Designing a nanobody against a NinX family phage protein

The target is a NinX family phage protein from Morganellaceae, possibly a single domain of it: MNKYRDKSDYEINKLIARLNDGIHIDDEITDIDCYIQSQSSPSSVLSCNGHISYLIYDFCNNPSDAMPIVIENGISLIFDTGCKAWVAGIAYWVDGCEWQISYEVERMNQYRAAMELFLMMKDAENEK

The starting binder is a nanobody of 119 residues: QVQLVESGGGLVQAGGTLKLSCAASGSTDGIVHMAWYRQAPGKQRELVASILSNGRAFYADSVKGRFTISKDNAENTLYLRMNSLKPEDTAVYYCKADQIKYYKEGVYWGQGTQVTVSS

Predicted starting complex, target first:
Amino acid sequence: MNKYRDKSDYEINKLIARLNDGIHIDDEITDIDCYIQSQSSPSSVLSCNGHISYLIYDFCNNPSDAMPIVIENGISLIFDTGCKAWVAGIAYWVDGCEWQISYEVERMNQYRAAMELFLMMKDAENEK
Amino acid sequence: QVQLVESGGGLVQAGGTLKLSCAASGSTDGIVHMAWYRQAPGKQRELVASILSNGRAFYADSVKGRFTISKDNAENTLYLRMNSLKPEDTAVYYCKADQIKYYKEGVYWGQGTQVTVSS
Repeated sequence: MNKYRDKSDYEINKLIARLNDGIHIDDEITDIDCYIQSQSSPSSVLSCNGHISYLIYDFCNNPSDAMPIVIENGISLIFDTGCKAWVAGIAYWVDGCEWQISYEVERMNQYRAAMELFLMMKDAENEK
Repeated sequence: QVQLVESGGGLVQAGGTLKLSCAASGSTDGIVHMAWYRQAPGKQRELVASILSNGRAFYADSVKGRFTISKDNAENTLYLRMNSLKPEDTAVYYCKADQIKYYKEGVYWGQGTQVTVSS
């Protein structure tokens, strides 16, 4: 069961950011945070960089934020023309035949699908 | 961890039949694919046959029509029935399993069983 399916992009982005030791998240929204978010998408996560500036993250919608995670974790993305949706999964070779992919997360947004899979992968690491 | 143990090898005359078995034990959930390989002395290990979880099977051209791969899911046992054996089939036969667990692929091999076909 995918416990991340019904979470907002913001909630997903926040969970991912908390897994990165170099990202500091301000959990309280201030007037300056509201202004910064008005200049970016509502799903964006803000990180204090030495209390001087903010870094803006949107793993679910910004390829520059998402793709390093996809690459580092070996996540495969395919578009399933039958379902007209993106699938995030793990590719494997069937000897003598073909590559296949495990259908882990299916979504219209490929980056959101990949980020859900990433969080599920991290959950599985903690259960080891 | 998955443990694979082959059995059923031996000496047989050309034209004969053997049935190889590979018993899988341990943490076998998530096995997505199993296969038989063989390695003759001085040669590279080669695919003989493979089988998907849904029962679809694939065979090397050299064994097509003579060998049959099958799997007993209740016993977690892979089989290779080898008919019309030829001296060229002489090799150590290895069982292989691929597993997707914790969103990662694991590859497991057995220690092999010797098949010798005399003329």

The site on the target includes strand residues from Ile90 to Glu104, loop residues Asp95, Gly96 and Ser102, and a helical stretch from Leu117 to Ala124. Numbering runs sequentially along each chain, with no antibody scheme. Every structure and binding effect described here is a computational prediction, not a measurement. Replacements are always made in the best binder so far, called the working design.

Problem. The starting nanobody cannot be placed reliably on the target, so its residues have no known partners. What happens with V32I in CDR1 and Y102R, Y103W and E105D in CDR3?

Solution. Computed binding goes down, and the starting sequence remains the working design. The placement is still uncertain, leaving no contacts to explain the drop.

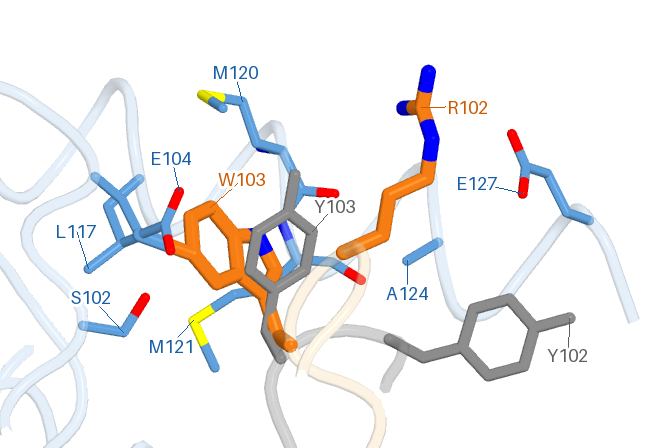
Y103W and Y102R with target Glu104, Leu117, Met120, Met121 and Ala124; in close-ups, old side chains are gray, new ones orange and target residues blue. Throughout, dashed lines are the polar contacts of just the one model drawn; the text counts only contacts that most of the models share.

Problem. Again without known contacts, what do S50F, L52M and F58L in CDR2 do alongside Y103T?

Solution. The set is expected to hurt and is discarded. No dependable binding mode emerges, and no single replacement can be blamed.

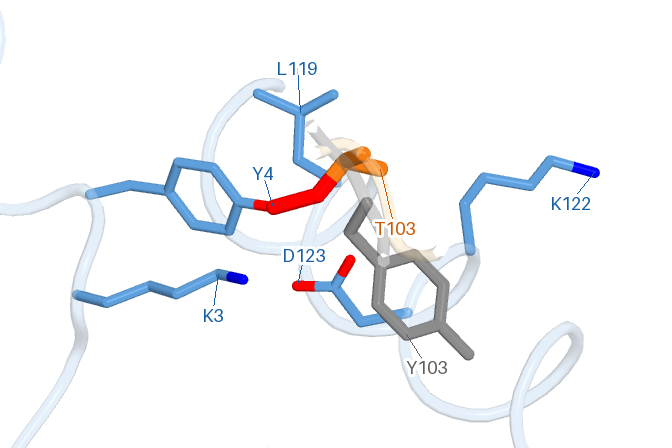
Y103T with target Lys3, Tyr4, Leu119, Lys122 and Asp123, the old binder laid onto the new pose.

Problem. Take S50N with the CDR3 replacements D98A, I100F and Y102L, all at residues without established partners. How does this design fare?

Solution. It is predicted to be damaging, so the starting sequence stays. Its position on the target is too uncertain to suggest why.

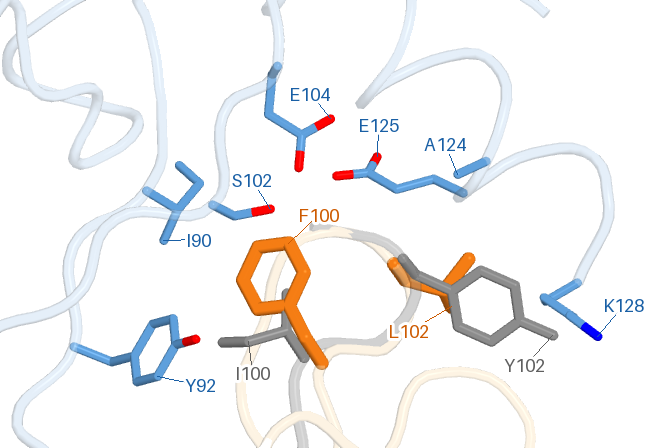
I100F and Y102L with target Ile90, Tyr92, Glu104 and Ala124.

Problem. Binder Asp98 likewise has no assigned partner. What follows when D98K reverses its charge?

Solution. Computed binding goes up, and this becomes the working design. The nanobody now settles into a credible pose, with its Lys98 forming a salt bridge to target Asp95 and a hydrogen bond to the backbone of target Trp93. A long, positive side chain probably anchors the loop where aspartate would be repelled.

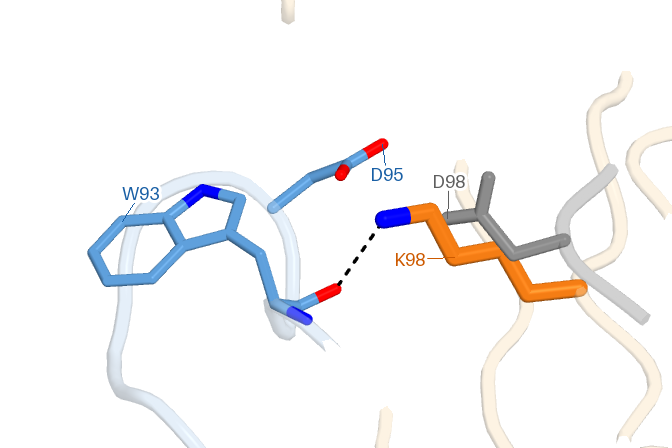
D98K with target Trp93 and Asp95.

Problem. Binder Ser50 rests against target Asp95 and hydrogen-bonds to its backbone. What does S50K do here?

Solution. Computed binding falls sharply, and serine stays. The model can no longer place the nanobody with confidence. Although the charges are complementary, lysine probably lacks room where a small hydroxyl reaches the backbone.

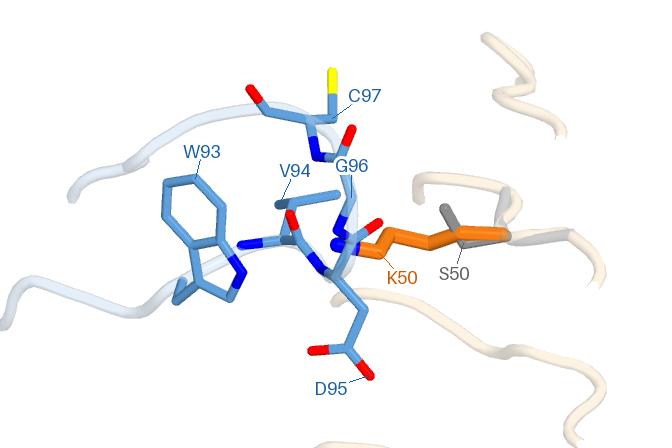
S50K with target Trp93 through Cys97, the variant laid onto the earlier design's pose.

Problem. Binder Tyr103 lies against target Ile90, Glu104, Leu117, Met120, Met121 and Ala124. How does Y103W behave on its own?

Solution. It is expected to hurt and is not kept. The pose becomes unreliable, suggesting that this largely hydrophobic patch fits tyrosine's shape and cannot easily take the broader indole ring.

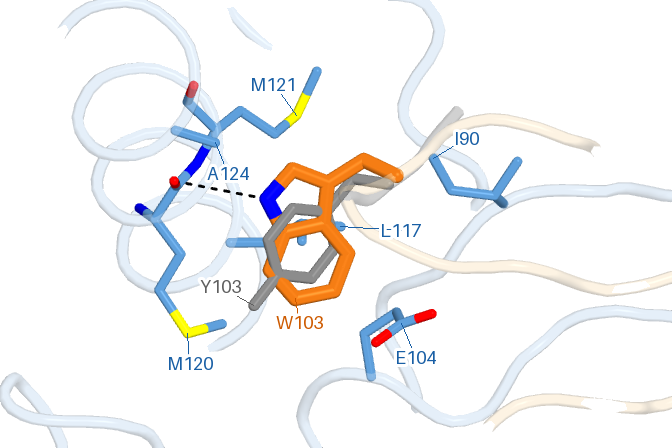
Y103W with target Ile90, Glu104, Leu117, Met120, Met121 and Ala124.

Problem. Binder Tyr102 only grazes target Ala124. What is the effect of Y102I?

Solution. The replacement is predicted to be damaging, and tyrosine remains. Isoleucine makes firmer contact with that alanine, so the contacts do not explain the loss.

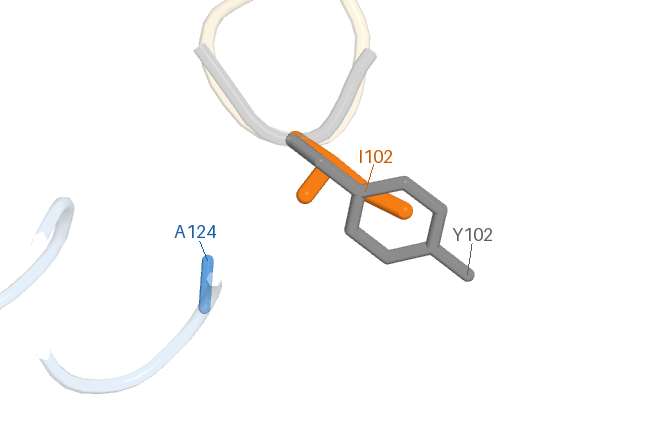
Y102I with target Ala124.

Problem. In CDR1, binder His33 touches target Val94 and Asp95 and hydrogen-bonds to the latter's backbone. What comes of H33V?

Solution. Computed binding is about level, and the working design stands. Valine gives up the hydrogen bond and lies against target Tyr92 and Val94, while binder Lys96 gains contact with target Asp95. These gains may offset the loss.

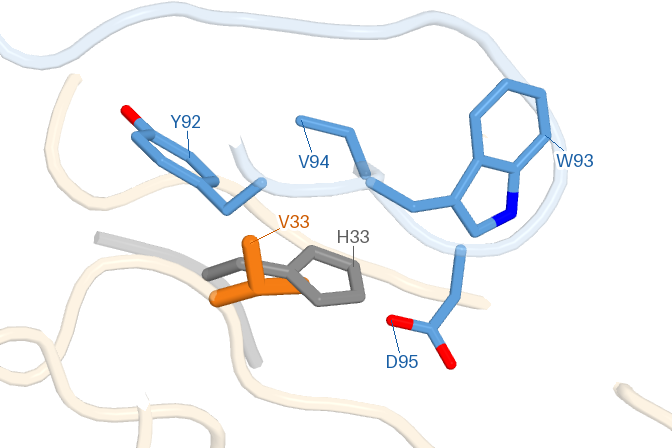
H33V with target Tyr92, Trp93, Val94 and Asp95.

Problem. Binder Tyr102 still just brushes target Ala124, and binder Gly106 has no lasting target contact. What about Y102D with G106S?

Solution. The pair is predicted to be advantageous, and both replacements carry forward. Binder Asp102 sits against target Ala124, binder Ser106 has no steady partner, and binder Lys98 gains contact with target Tyr92. Isoleucine also reached the alanine without benefit, so that contact is an unlikely explanation. The loop may sit differently, but neither replacement can be credited alone.

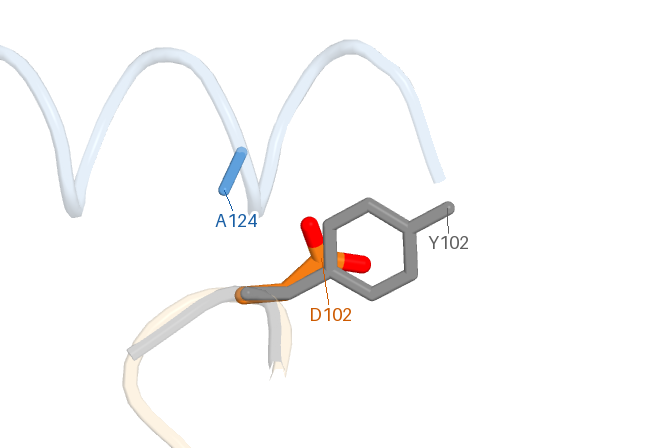
Y102D with target Ala124.

Problem. Binder His33 retains its contacts with target Val94 and Asp95. How does H33N compare?

Solution. It is predicted to be tolerated, with no clear gain, so histidine stays. Asparagine keeps the Val94 contact and the backbone hydrogen bond but loses the packing against Asp95, which binder Lys96 now supplies. Its amide seems able to fill histidine's polar role.

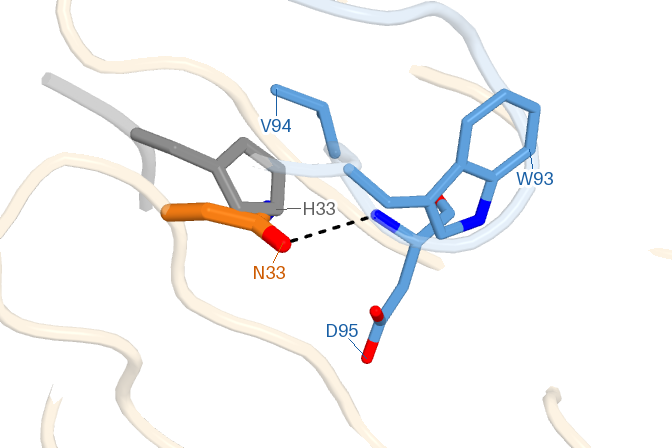
H33N with target Trp93, Val94 and Asp95.

Problem. Binder Ile100 leans on target Tyr92. Does its isomer, introduced by I100L, behave differently?

Solution. Computed binding goes up, and leucine joins the working design. It touches target Ile90 as well as Tyr92. Branching farther from the backbone probably lets it cover this hydrophobic strand surface better.

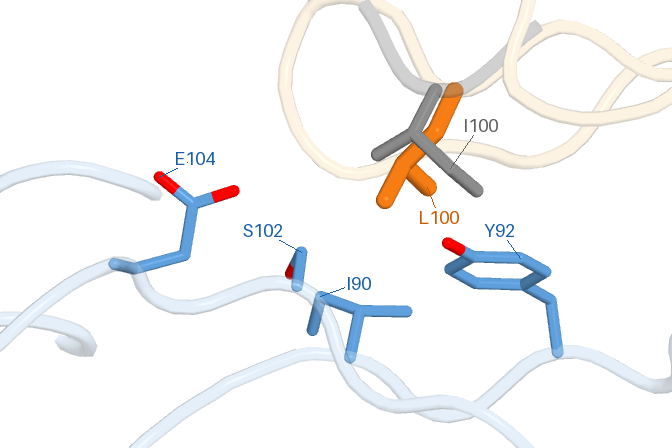
I100L with target Ile90, Tyr92, Ser102 and Glu104.

Problem. Binder Val32 touches target Tyr92, binder Leu52 meets target Val94 and Gln100, binder Asp102 meets target Ala124, and binder Tyr103 covers the strand and helix patch. What results from V32A, L52I, D102Y and Y103Q?

Solution. The combination is expected to hurt badly and is dropped. Binder Gln103 retains only target Met121, while binder Tyr102 takes over the helical residues and reaches the target's own Tyr103, to which binder Leu100 now makes a backbone hydrogen bond. Binder Ala32 keeps target Tyr92, binder Lys98 loses it, and binder Ile52 keeps only target Val94. Removing the ring at binder position 103 is a plausible cause, though this design does not isolate it.

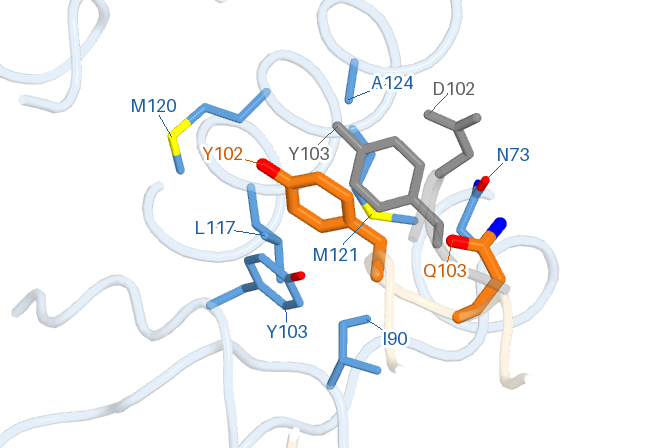
Y103Q and D102Y with target Ile90, Tyr103, Leu117, Met120, Met121 and Ala124, the old binder laid onto the new pose.

Problem. With Leu100 in the binder, its His33 still contacts target Val94 and Asp95. What does H33N do in this setting?

Solution. Computed binding goes down, and histidine is retained. Asparagine makes the same contacts as before, but binder Lys98 loses its contact with target Tyr92. The contacts give no firm explanation, though the effect of a replacement apparently depends on the surrounding sequence.

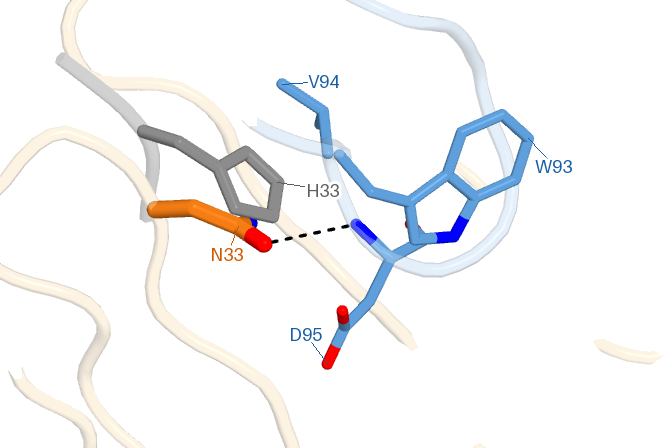
H33N with target Trp93, Val94 and Asp95.

Problem. Binder His33 has the same partners, and binder Glu105 skims target Ala91 and Tyr92. What if H33N comes with E105I?

Solution. The pair is predicted to be tolerated without improving matters, so the working design is unchanged. Binder Asn33 keeps the backbone hydrogen bond. Binder Ile105 settles against target Tyr92, while binder Lys98 and Leu100 lose contact with that ring. Isoleucine may offset the cost of asparagine, given that H33N alone fared worse.

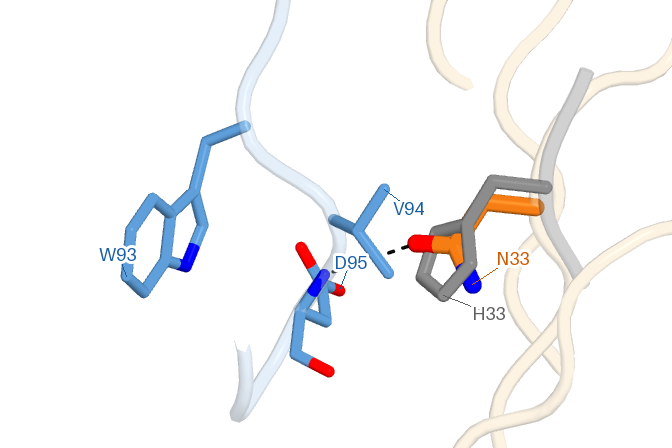
H33N with target Trp93, Val94 and Asp95.

Problem. Binder Gly30 has no stable partner, binder Phe58 touches target Gly96, and binder His33 and Glu105 sit as just described. What do G30D, H33N, F58V and E105I do together?

Solution. They are expected to help, and all are adopted. Binder Val58 meets target Gly96 and Cys97, while binder Asp30 makes no steady contact. Binder Asn33 and Ile105 keep the partners just seen, binder Lys96 gains packing against target Asp95, and binder Lys98 loses target Tyr92. Since H33N with E105I was neutral, G30D, F58V or both appear to make the difference. The smaller valine may fit the target's turn more closely.

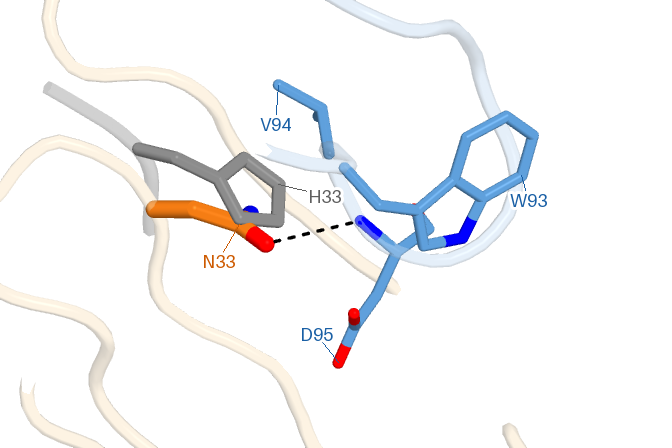
H33N with target Trp93, Val94 and Asp95.

This design is the best overall, with a confidently modelled interface and far better predicted binding than the start. It carries G30D, H33N, F58V, D98K, I100L, Y102D, E105I and G106S: QVQLVESGGGLVQAGGTLKLSCAASGSTDDIVNMAWYRQAPGKQRELVASILSNGRAVYADSVKGRFTISKDNAENTLYLRMNSLKPEDTAVYYCKAKQLKDYKISVYWGQGTQVTVSS

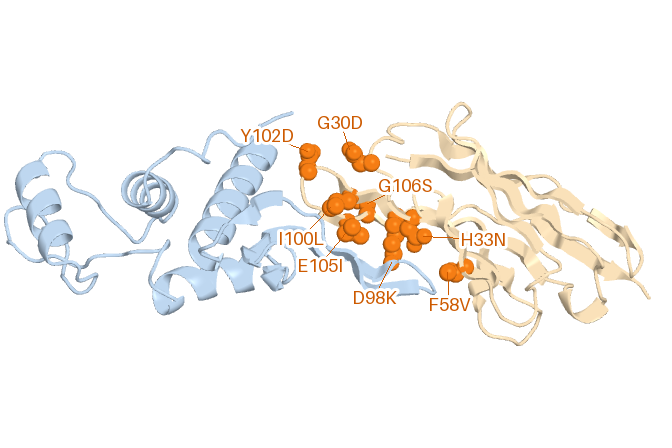
The final complex, target pale blue and binder pale orange, with side chains that differ from the start as orange spheres.

What does this target want from a binder? The predictions favor surrounding target Asp95 with positive charge and hydrogen bonds. Binder Lys98 has the clearest support, and binder Lys96 adds another salt bridge. Binder Tyr37 hydrogen-bonds to the same aspartate and Leu47 rests against it, while Ser50 and Asn33 reach its backbone. Nearby, binder Arg56 pairs with target Glu98.

They also favor well-fitted hydrophobic side chains: binder Tyr103 between the target's strands and helix, Leu100 across target Ile90 and Tyr92, Val32 and Ile105 against target Tyr92, Leu52 against target Val94, and Val58 at the target's turn. Binder position 33 is more permissive, depending on context, and Asp102, Ser106 and Asp30 are supported only in combination.

The predictions argue against aspartate at binder position 98, lysine at 50, isoleucine at 102 and tryptophan at 103, and no design that gives up the binder's Tyr103 comes out ahead.